# Stepwise redesign of a minibinder against a DsrE family protein from Bacillales

Target sequence: MKKVAIIIHASENEMGRALHGLLYAQELHDAKHDVKLYFDGMGTVWVKLFEDPSHMLNPLYKAVKATGVIAGICQSCASSFGVTEEVVSSGITPLAESEGHLSLEKLIAADYQIMIL

Starting minibinder: YKQQFRNEYPDDEELFRDFERDWDRDVRRARREVRRENRGNPDPEEVQAAFERRVVKVYTRLLVKYMYRKMAQQ

Predicted structure:
Amino acid sequence: MKKVAIIIHASENEMGRALHGLLYAQELHDAKHDVKLYFDGMGTVWVKLFEDPSHMLNPLYKAVKATGVIAGICQSCASSFGVTEEVVSSGITPLAESEGHLSLEKLIAADYQIMIL
Amino acid sequence: YKQQFRNEYPDDEELFRDFERDWDRDVRRARREVRRENRGNPDPEEVQAAFERRVVKVYTRLLVKYMYRKMAQQ
């Protein structure tokens, strides 16, 4: 079993990268690895897009969310990109572990391999 | 499923037609495979859940195929 943290930084225009974040999370989860998926930076906008039932990636996102791998979203970044209401609606934990942002050190100290998309 | 894909590429009728043809075929195949694999399973909810998981896999495969076909044309 490996420990993998996938952190989506993909901008709104990089749908393929956001898509592969979901694909890798599902694959690694199905292989029984410890997988945590996060949204950070500009990638925080993807919570708004994924949660939209009409979005092309919504069905895959819902399947990935149901596995429980989505561990959090950077609170400061979500606020900066105007998606705080969508984060609340989604139930994804907003993280303010390090100066208002999610903590990378926490993941490293816990021996997670970091994948940034 | 089909509507979410069409929403992304609303002006490309050929792309959607090709997606829809593959979708209809592959969902029918997925239904048959799930029924065969669950022959003798008395729990209809478990069988339905297996089908739903398979349908998401069908959608994801076709989504990737046709999304990248569209991107390669640009």

Every structure and binding outcome described here is a computed prediction, and none has been measured.

## 1. N7S/E8V/Y9F

With N7S/E8V/Y9F, the binder underperforms the starting design in silico. Originally, in and just after helix 1, binder N7 hydrogen-bonds to the backbone of target S54, E8 lies against target M15 and M56, and Y9 also touches M56. The variant cannot be placed reliably on the target. Serine and valine may be too short to reach these partners, although the changes cannot be judged separately. The starting design remains the current lead.

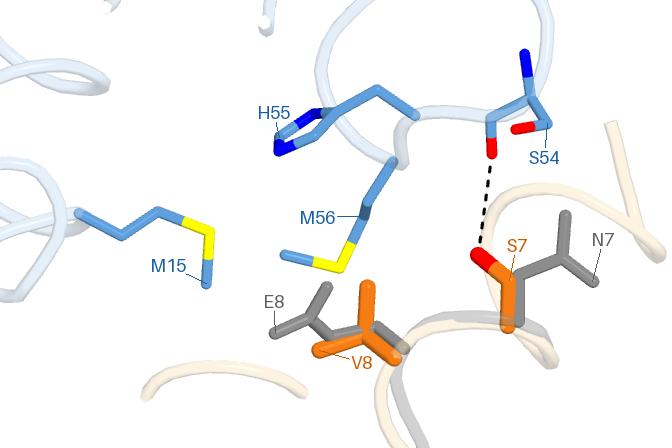
Binder changes E8V and N7S beside target M15, S54, H55 and M56, with old side chains in gray, new ones in orange and target residues in blue. Throughout, dashed lines are the polar contacts of just the one model drawn; the text follows the consensus of the predictions, so the two can differ.

## 2. N7I/Y9H/Y59F

Predicted affinity is lower for N7I/Y9H/Y59F, and the changes are dropped. In the current lead, Y59 of binder helix 3 rests on target P59 and hydrogen-bonds to the backbone of target M56. Phenylalanine lacks its hydroxyl, isoleucine lacks the amide of binder N7, and histidine offers target M56 a smaller, more polar ring. No dependable pose emerges, plausibly because the binder has fewer ways to engage the target backbone.

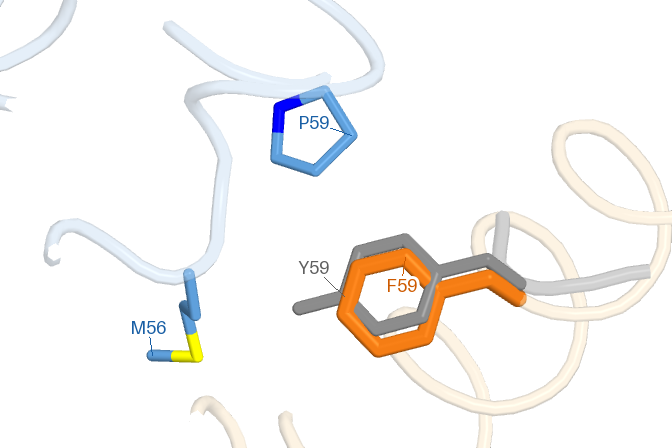
Binder change Y59F beside target M56 and P59.

## 3. E8Q/M67N

The pair E8Q/M67N underperforms in silico and is set aside. Binder M67, in helix 3, normally nestles against target M15, L19 and M56, whereas the variant has no well-defined placement. Glutamine preserves the length of binder E8, so the likelier cause is the short, polar asparagine facing this hydrophobic patch.

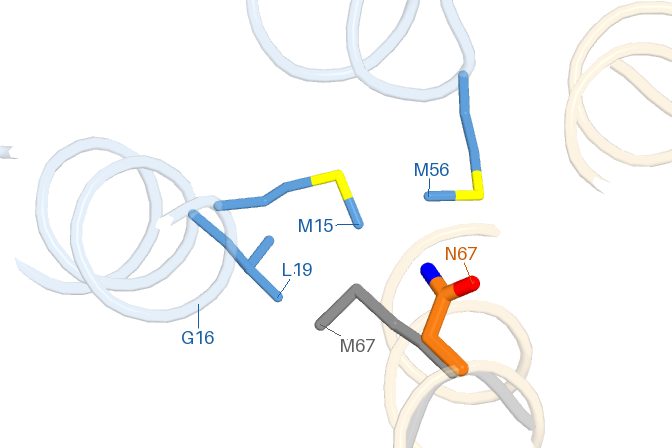
Binder change M67N near target M15, G16, L19 and M56.

## 4. F5L/M67L/Y68M

F5L/M67L/Y68M gives a lower predicted affinity, leaving the current lead in place. The changes remove the ring of binder F5 from target M56, put a branched side chain at binder position 67, and give up the hydrogen bond and packing between binder Y68 and target H20. The resulting pose is uncertain. All the replacements are hydrophobic, which suggests that shape and reach matter as well.

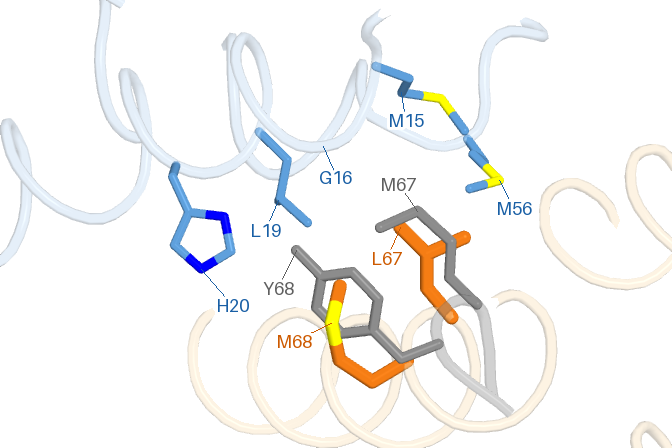
Binder changes M67L and Y68M near target M15, G16, L19, H20 and M56.

## 5. Q4N/E8Q

Q4N/E8Q outperforms the starting design in silico and becomes the current lead. Binder Q4 hydrogen-bonds to the backbone of target P53 and leans on S54 and H55. The shorter N4 keeps the P53 bond, adds one to the backbone of target H55, and packs against target P59. Binder Q8 retains the contacts with target M15 and M56, while binder Y9 loses its own with M56.

Asparagine appears well sized for this target loop, and a neutral Q8 may suit the methionines, but neither change is tested alone. The presence of E8Q here strengthens the suspicion that M67N caused the decline in round 3.

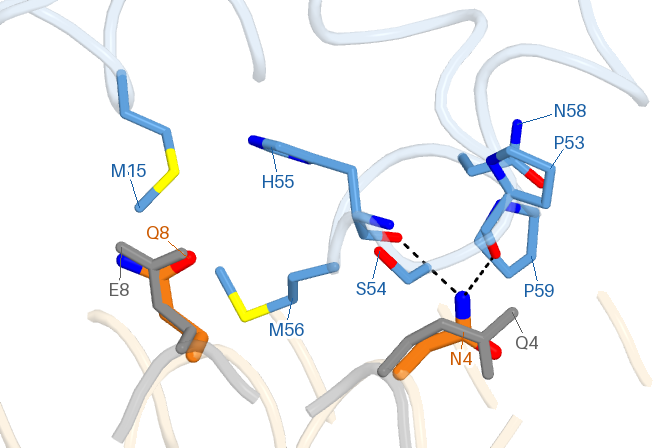
Binder changes Q4N and E8Q with target M15, the P53–M56 loop, N58 and P59.

## 6. N4D/F5Y/N7S

Predicted affinity is far lower with N4D/F5Y/N7S, which is not retained. Binder N4 and N7 bond to the backbone of target P53, H55 and S54 in the current lead, but the variant finds no convincing pose. Aspartate cannot donate a side-chain hydrogen bond to a backbone carbonyl, serine has less reach, and tyrosine brings a hydroxyl near target M56. Any of these could contribute.

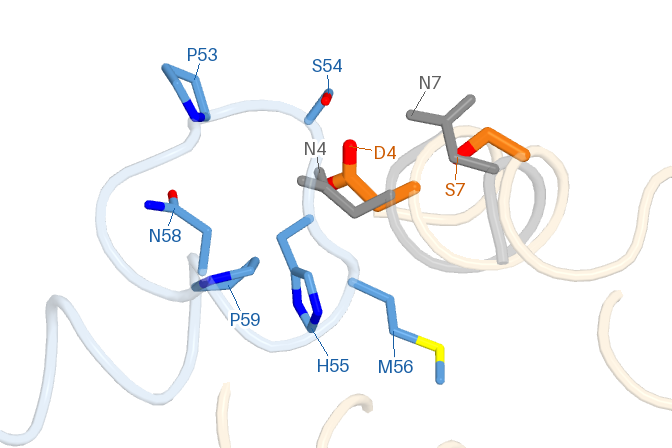
Binder changes N4D and N7S beside the target's P53–M56 loop, N58 and P59.

## 7. Y59R/V64I

The Y59R/V64I variant underperforms by a wide margin in silico and is discarded. Arginine replaces the binder ring that covers target P59 and bonds to the M56 backbone, while isoleucine enlarges the binder side chain touching target L19. The binder's position becomes uncertain. Together with round 2, this hints that both the ring and the hydroxyl of Y59 matter, though each test includes other changes.

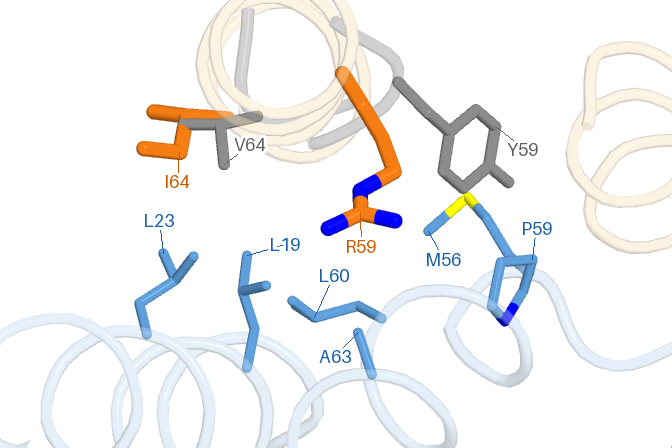
Binder changes Y59R and V64I among target L19, L23, M56, P59, L60 and A63.

## 8. L63I/V64Q/Y66F

Predicted affinity is higher for L63I/V64Q/Y66F, and all three changes are carried forward. Binder L63, by now lying against target L19 and L57, gives way to an isoleucine that meets target M56. Binder Q64 only grazes target L19 and L23, where valine rested on L19, and position 66 makes no persistent contact before or after. Binder Y68 loses its hydrogen bond and packing with target H20. Better seating around target M56 is possible, but the contacts do not clearly explain the gain.

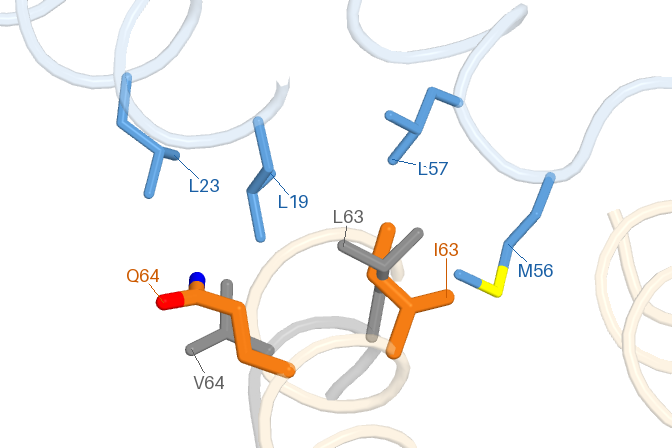
Binder changes L63I and V64Q near target L19, L23, M56 and L57.

## 9. Y1K/I63Y/Y68A

Y1K/I63Y/Y68A underperforms heavily in silico, so the current lead stands. In that lead, the binder's N-terminal Y1 rests on target P59, I63 meets target M56, and Y68 merely brushes target H20. The variant yields no trustworthy pose. Because Y68 contributes little contact, losing the ring at position 1 or crowding position 63 seems the more probable cause.

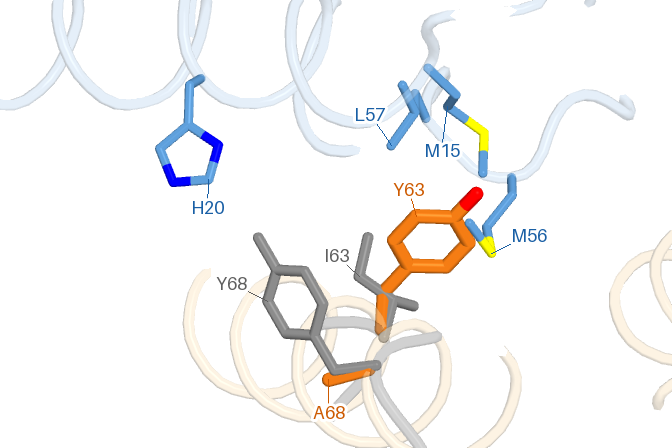
Binder changes I63Y and Y68A, with the variant overlaid on the earlier design's pose, near target M15, H20, M56 and L57.

## 10. M71E

M71E leaves predicted affinity essentially unchanged and is not adopted. Neither methionine nor glutamate at this position in binder helix 3 maintains contact with the target, which probably explains why a new charge makes so little difference.

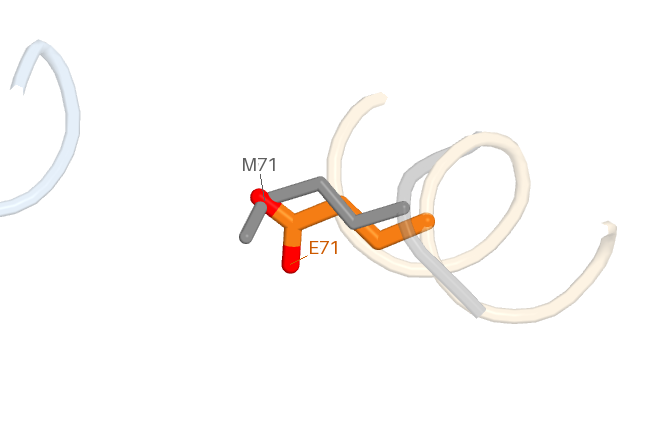
Binder change M71E, with no target residue close enough to draw.

## 11. K70W

The single change K70W outperforms the current lead in silico and replaces it. Neither the lysine nor the tryptophan has a lasting target contact, and binder M67 loses its contact with target L19. The gain belongs to this change, but the contacts do not account for it. An indirect effect on helix 3 is conceivable.

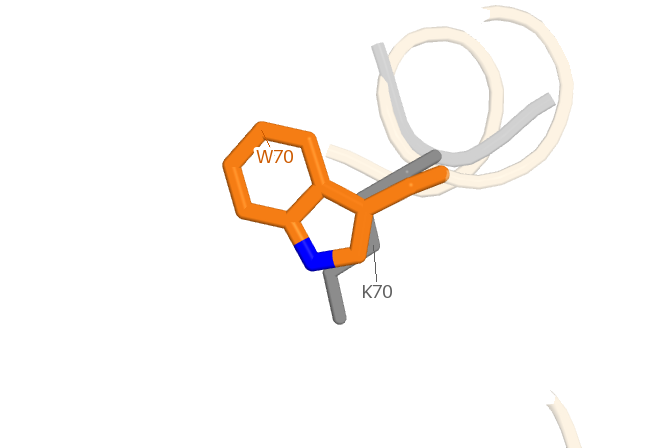
Binder change K70W, with no target residue near enough to show.

## 12. E33D/V56L/Y68D

With E33D/V56L/Y68D, predicted affinity is higher, and the variant becomes the current lead. In helix 3, binder V56 touches target L60, whereas the longer L56 packs on target P59. Binder D68 gives up the faint contact with target H20, and binder M67 regains target L19. Position 33, in helix 2, has no sustained target contact with either side chain. Added hydrophobic cover for the proline is a reasonable explanation, though V56L is not isolated.

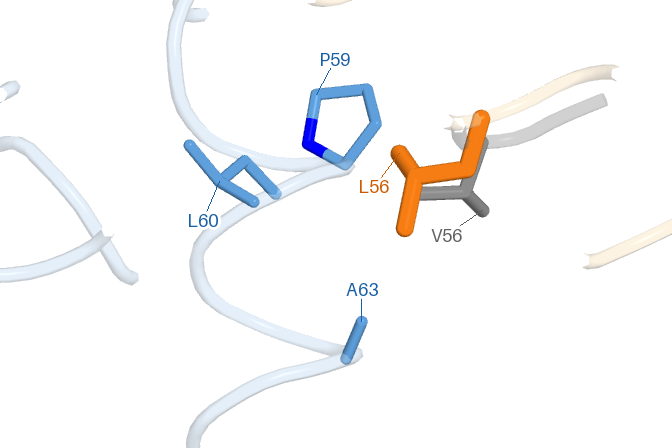
Binder change V56L beside target P59, L60 and A63.

## 13. N4D/Q64P

N4D/Q64P has a much lower predicted affinity and is rejected. Aspartate again removes the amide with which binder N4 presumably bonds to the backbone of target P53 and H55. Proline replaces binder Q64, which now rests on target L19, and is liable to distort helix 3. Either could explain why no reliable pose is found.

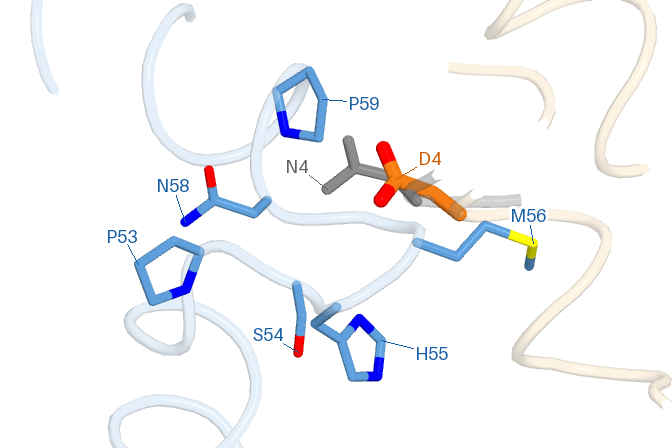
Binder change N4D beside the target's P53–M56 loop, N58 and P59.

## 14. F5W/Q8A

In silico, F5W/Q8A underperforms the current lead by a long way and goes no further. Binder W5 and A8 both still touch target M56, but alanine does not reach target M15. The rest of the interface shifts: binder N7 loses its bond to target S54, Y9 regains target M56, I63 moves from target M56 to L19, and Q64 from target L19 to L23. A larger ring beside a smaller neighbor may reseat the binder unfavorably.

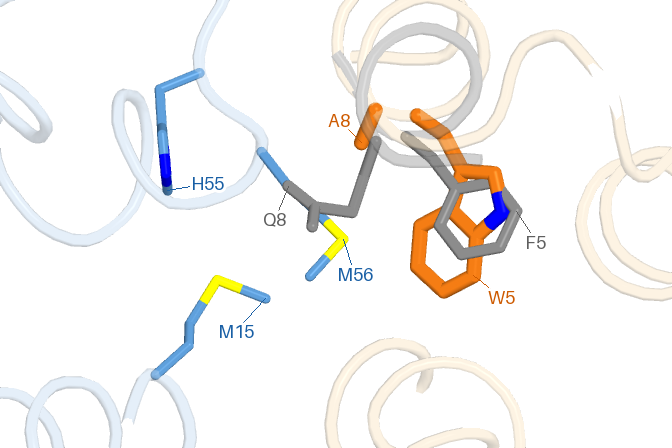
Binder changes Q8A and F5W near target M15, H55 and M56.

## 15. N4K/Q8H

Predicted affinity is far lower for N4K/Q8H, and the current lead is kept. Binder K4 preserves the backbone bond to target P53 and the packing on P59, but not the bond to H55. Binder H8 still meets target M15 and M56. As in round 14, binder Y9 returns to target M56 while N7 loses its bond to target S54. The decline thus seems to reflect weaker hydrogen bonding along the target loop.

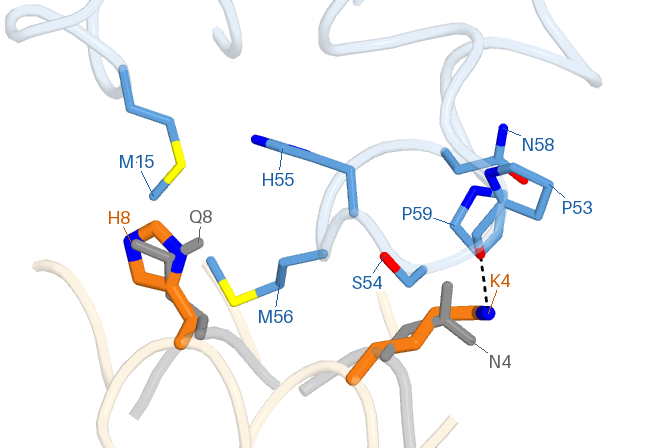
Binder changes N4K and Q8H with target M15, the P53–M56 loop, N58 and P59.

## 16. Q73E

Q73E performs on a par with the current lead in silico and is not kept. This position near the binder's C-terminus makes no consistent target contact as glutamine or glutamate, so the added charge presumably has little to act on.

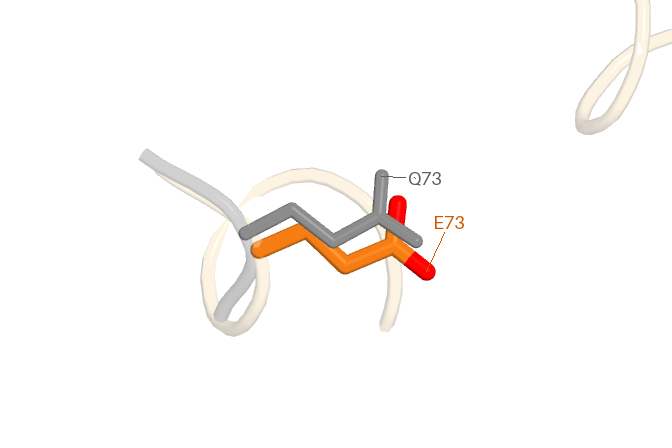
Binder change Q73E, with no target residue within drawing range.

## 17. E14R/K65R/Q73E

Predicted affinity is about the same with E14R/K65R/Q73E, and the current lead is unchanged. Position 14 in binder helix 2 and positions 65 and 73 in helix 3 have no stable target contact before or after. This probably explains why even a charge reversal is tolerated.

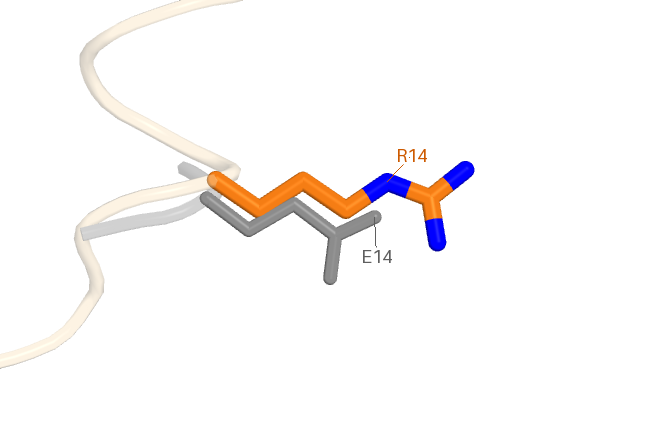
Binder change E14R, with no target residue nearby to draw.

## The resulting design and what the target favors

The best design is that of round 12, carrying Q4N/E8Q/E33D/V56L/L63I/V64Q/Y66F/Y68D/K70W. It far outperforms the starting design in silico, and its interface is predicted with confidence.

Final minibinder: YKQNFRNQYPDDEELFRDFERDWDRDVRRARRDVRRENRGNPDPEEVQAAFERRVLKVYTRLIQKFMDRWMAQQ

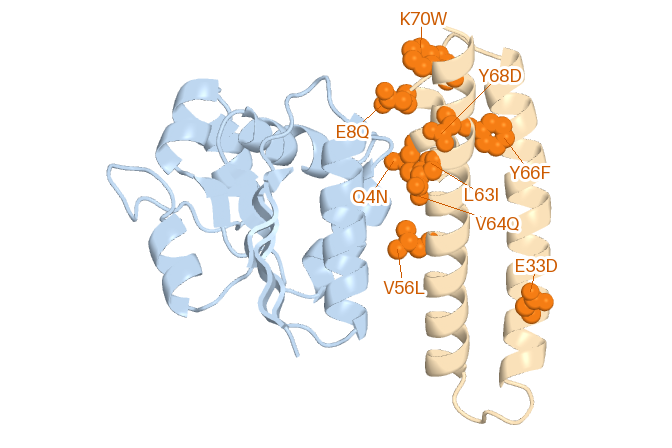
The whole final complex, with the target in pale blue, the binder in pale orange and side chains that differ from the start as orange spheres.

The predictions favor a binder that hydrogen-bonds to the backbone of the target's P53–M56 loop and covers the hydrophobic surface around it. Short, neutral amides at binder positions 4 and 7 engage target P53, H55 and S54, while a tyrosine at binder position 59 bonds to target M56. The side chain of target M56 is surrounded by binder F5, Q8, I63 and M67, with the long, unbranched Q8 and M67 also reaching target M15. Binder Q64 and M67 cover target L19, and binder Y1, N4, L56 and Y59 enclose target P59. Tryptophan at binder position 70 is favored for reasons the contacts do not reveal. Contact with target H20 appears dispensable, and the charge changes tried at binder positions 14, 71 and 73 make little difference.

Since the unfavorable changes all come in combinations, the cautions are tentative. The predictions argue against a charge at binder position 4, replacing N7 or the aromatic residues Y1, F5 and Y59, and shortening position 8 or giving it a ring. In helix 3, they disfavor a bulky aromatic at position 63, proline at 64, and a shorter or branched substitute for M67.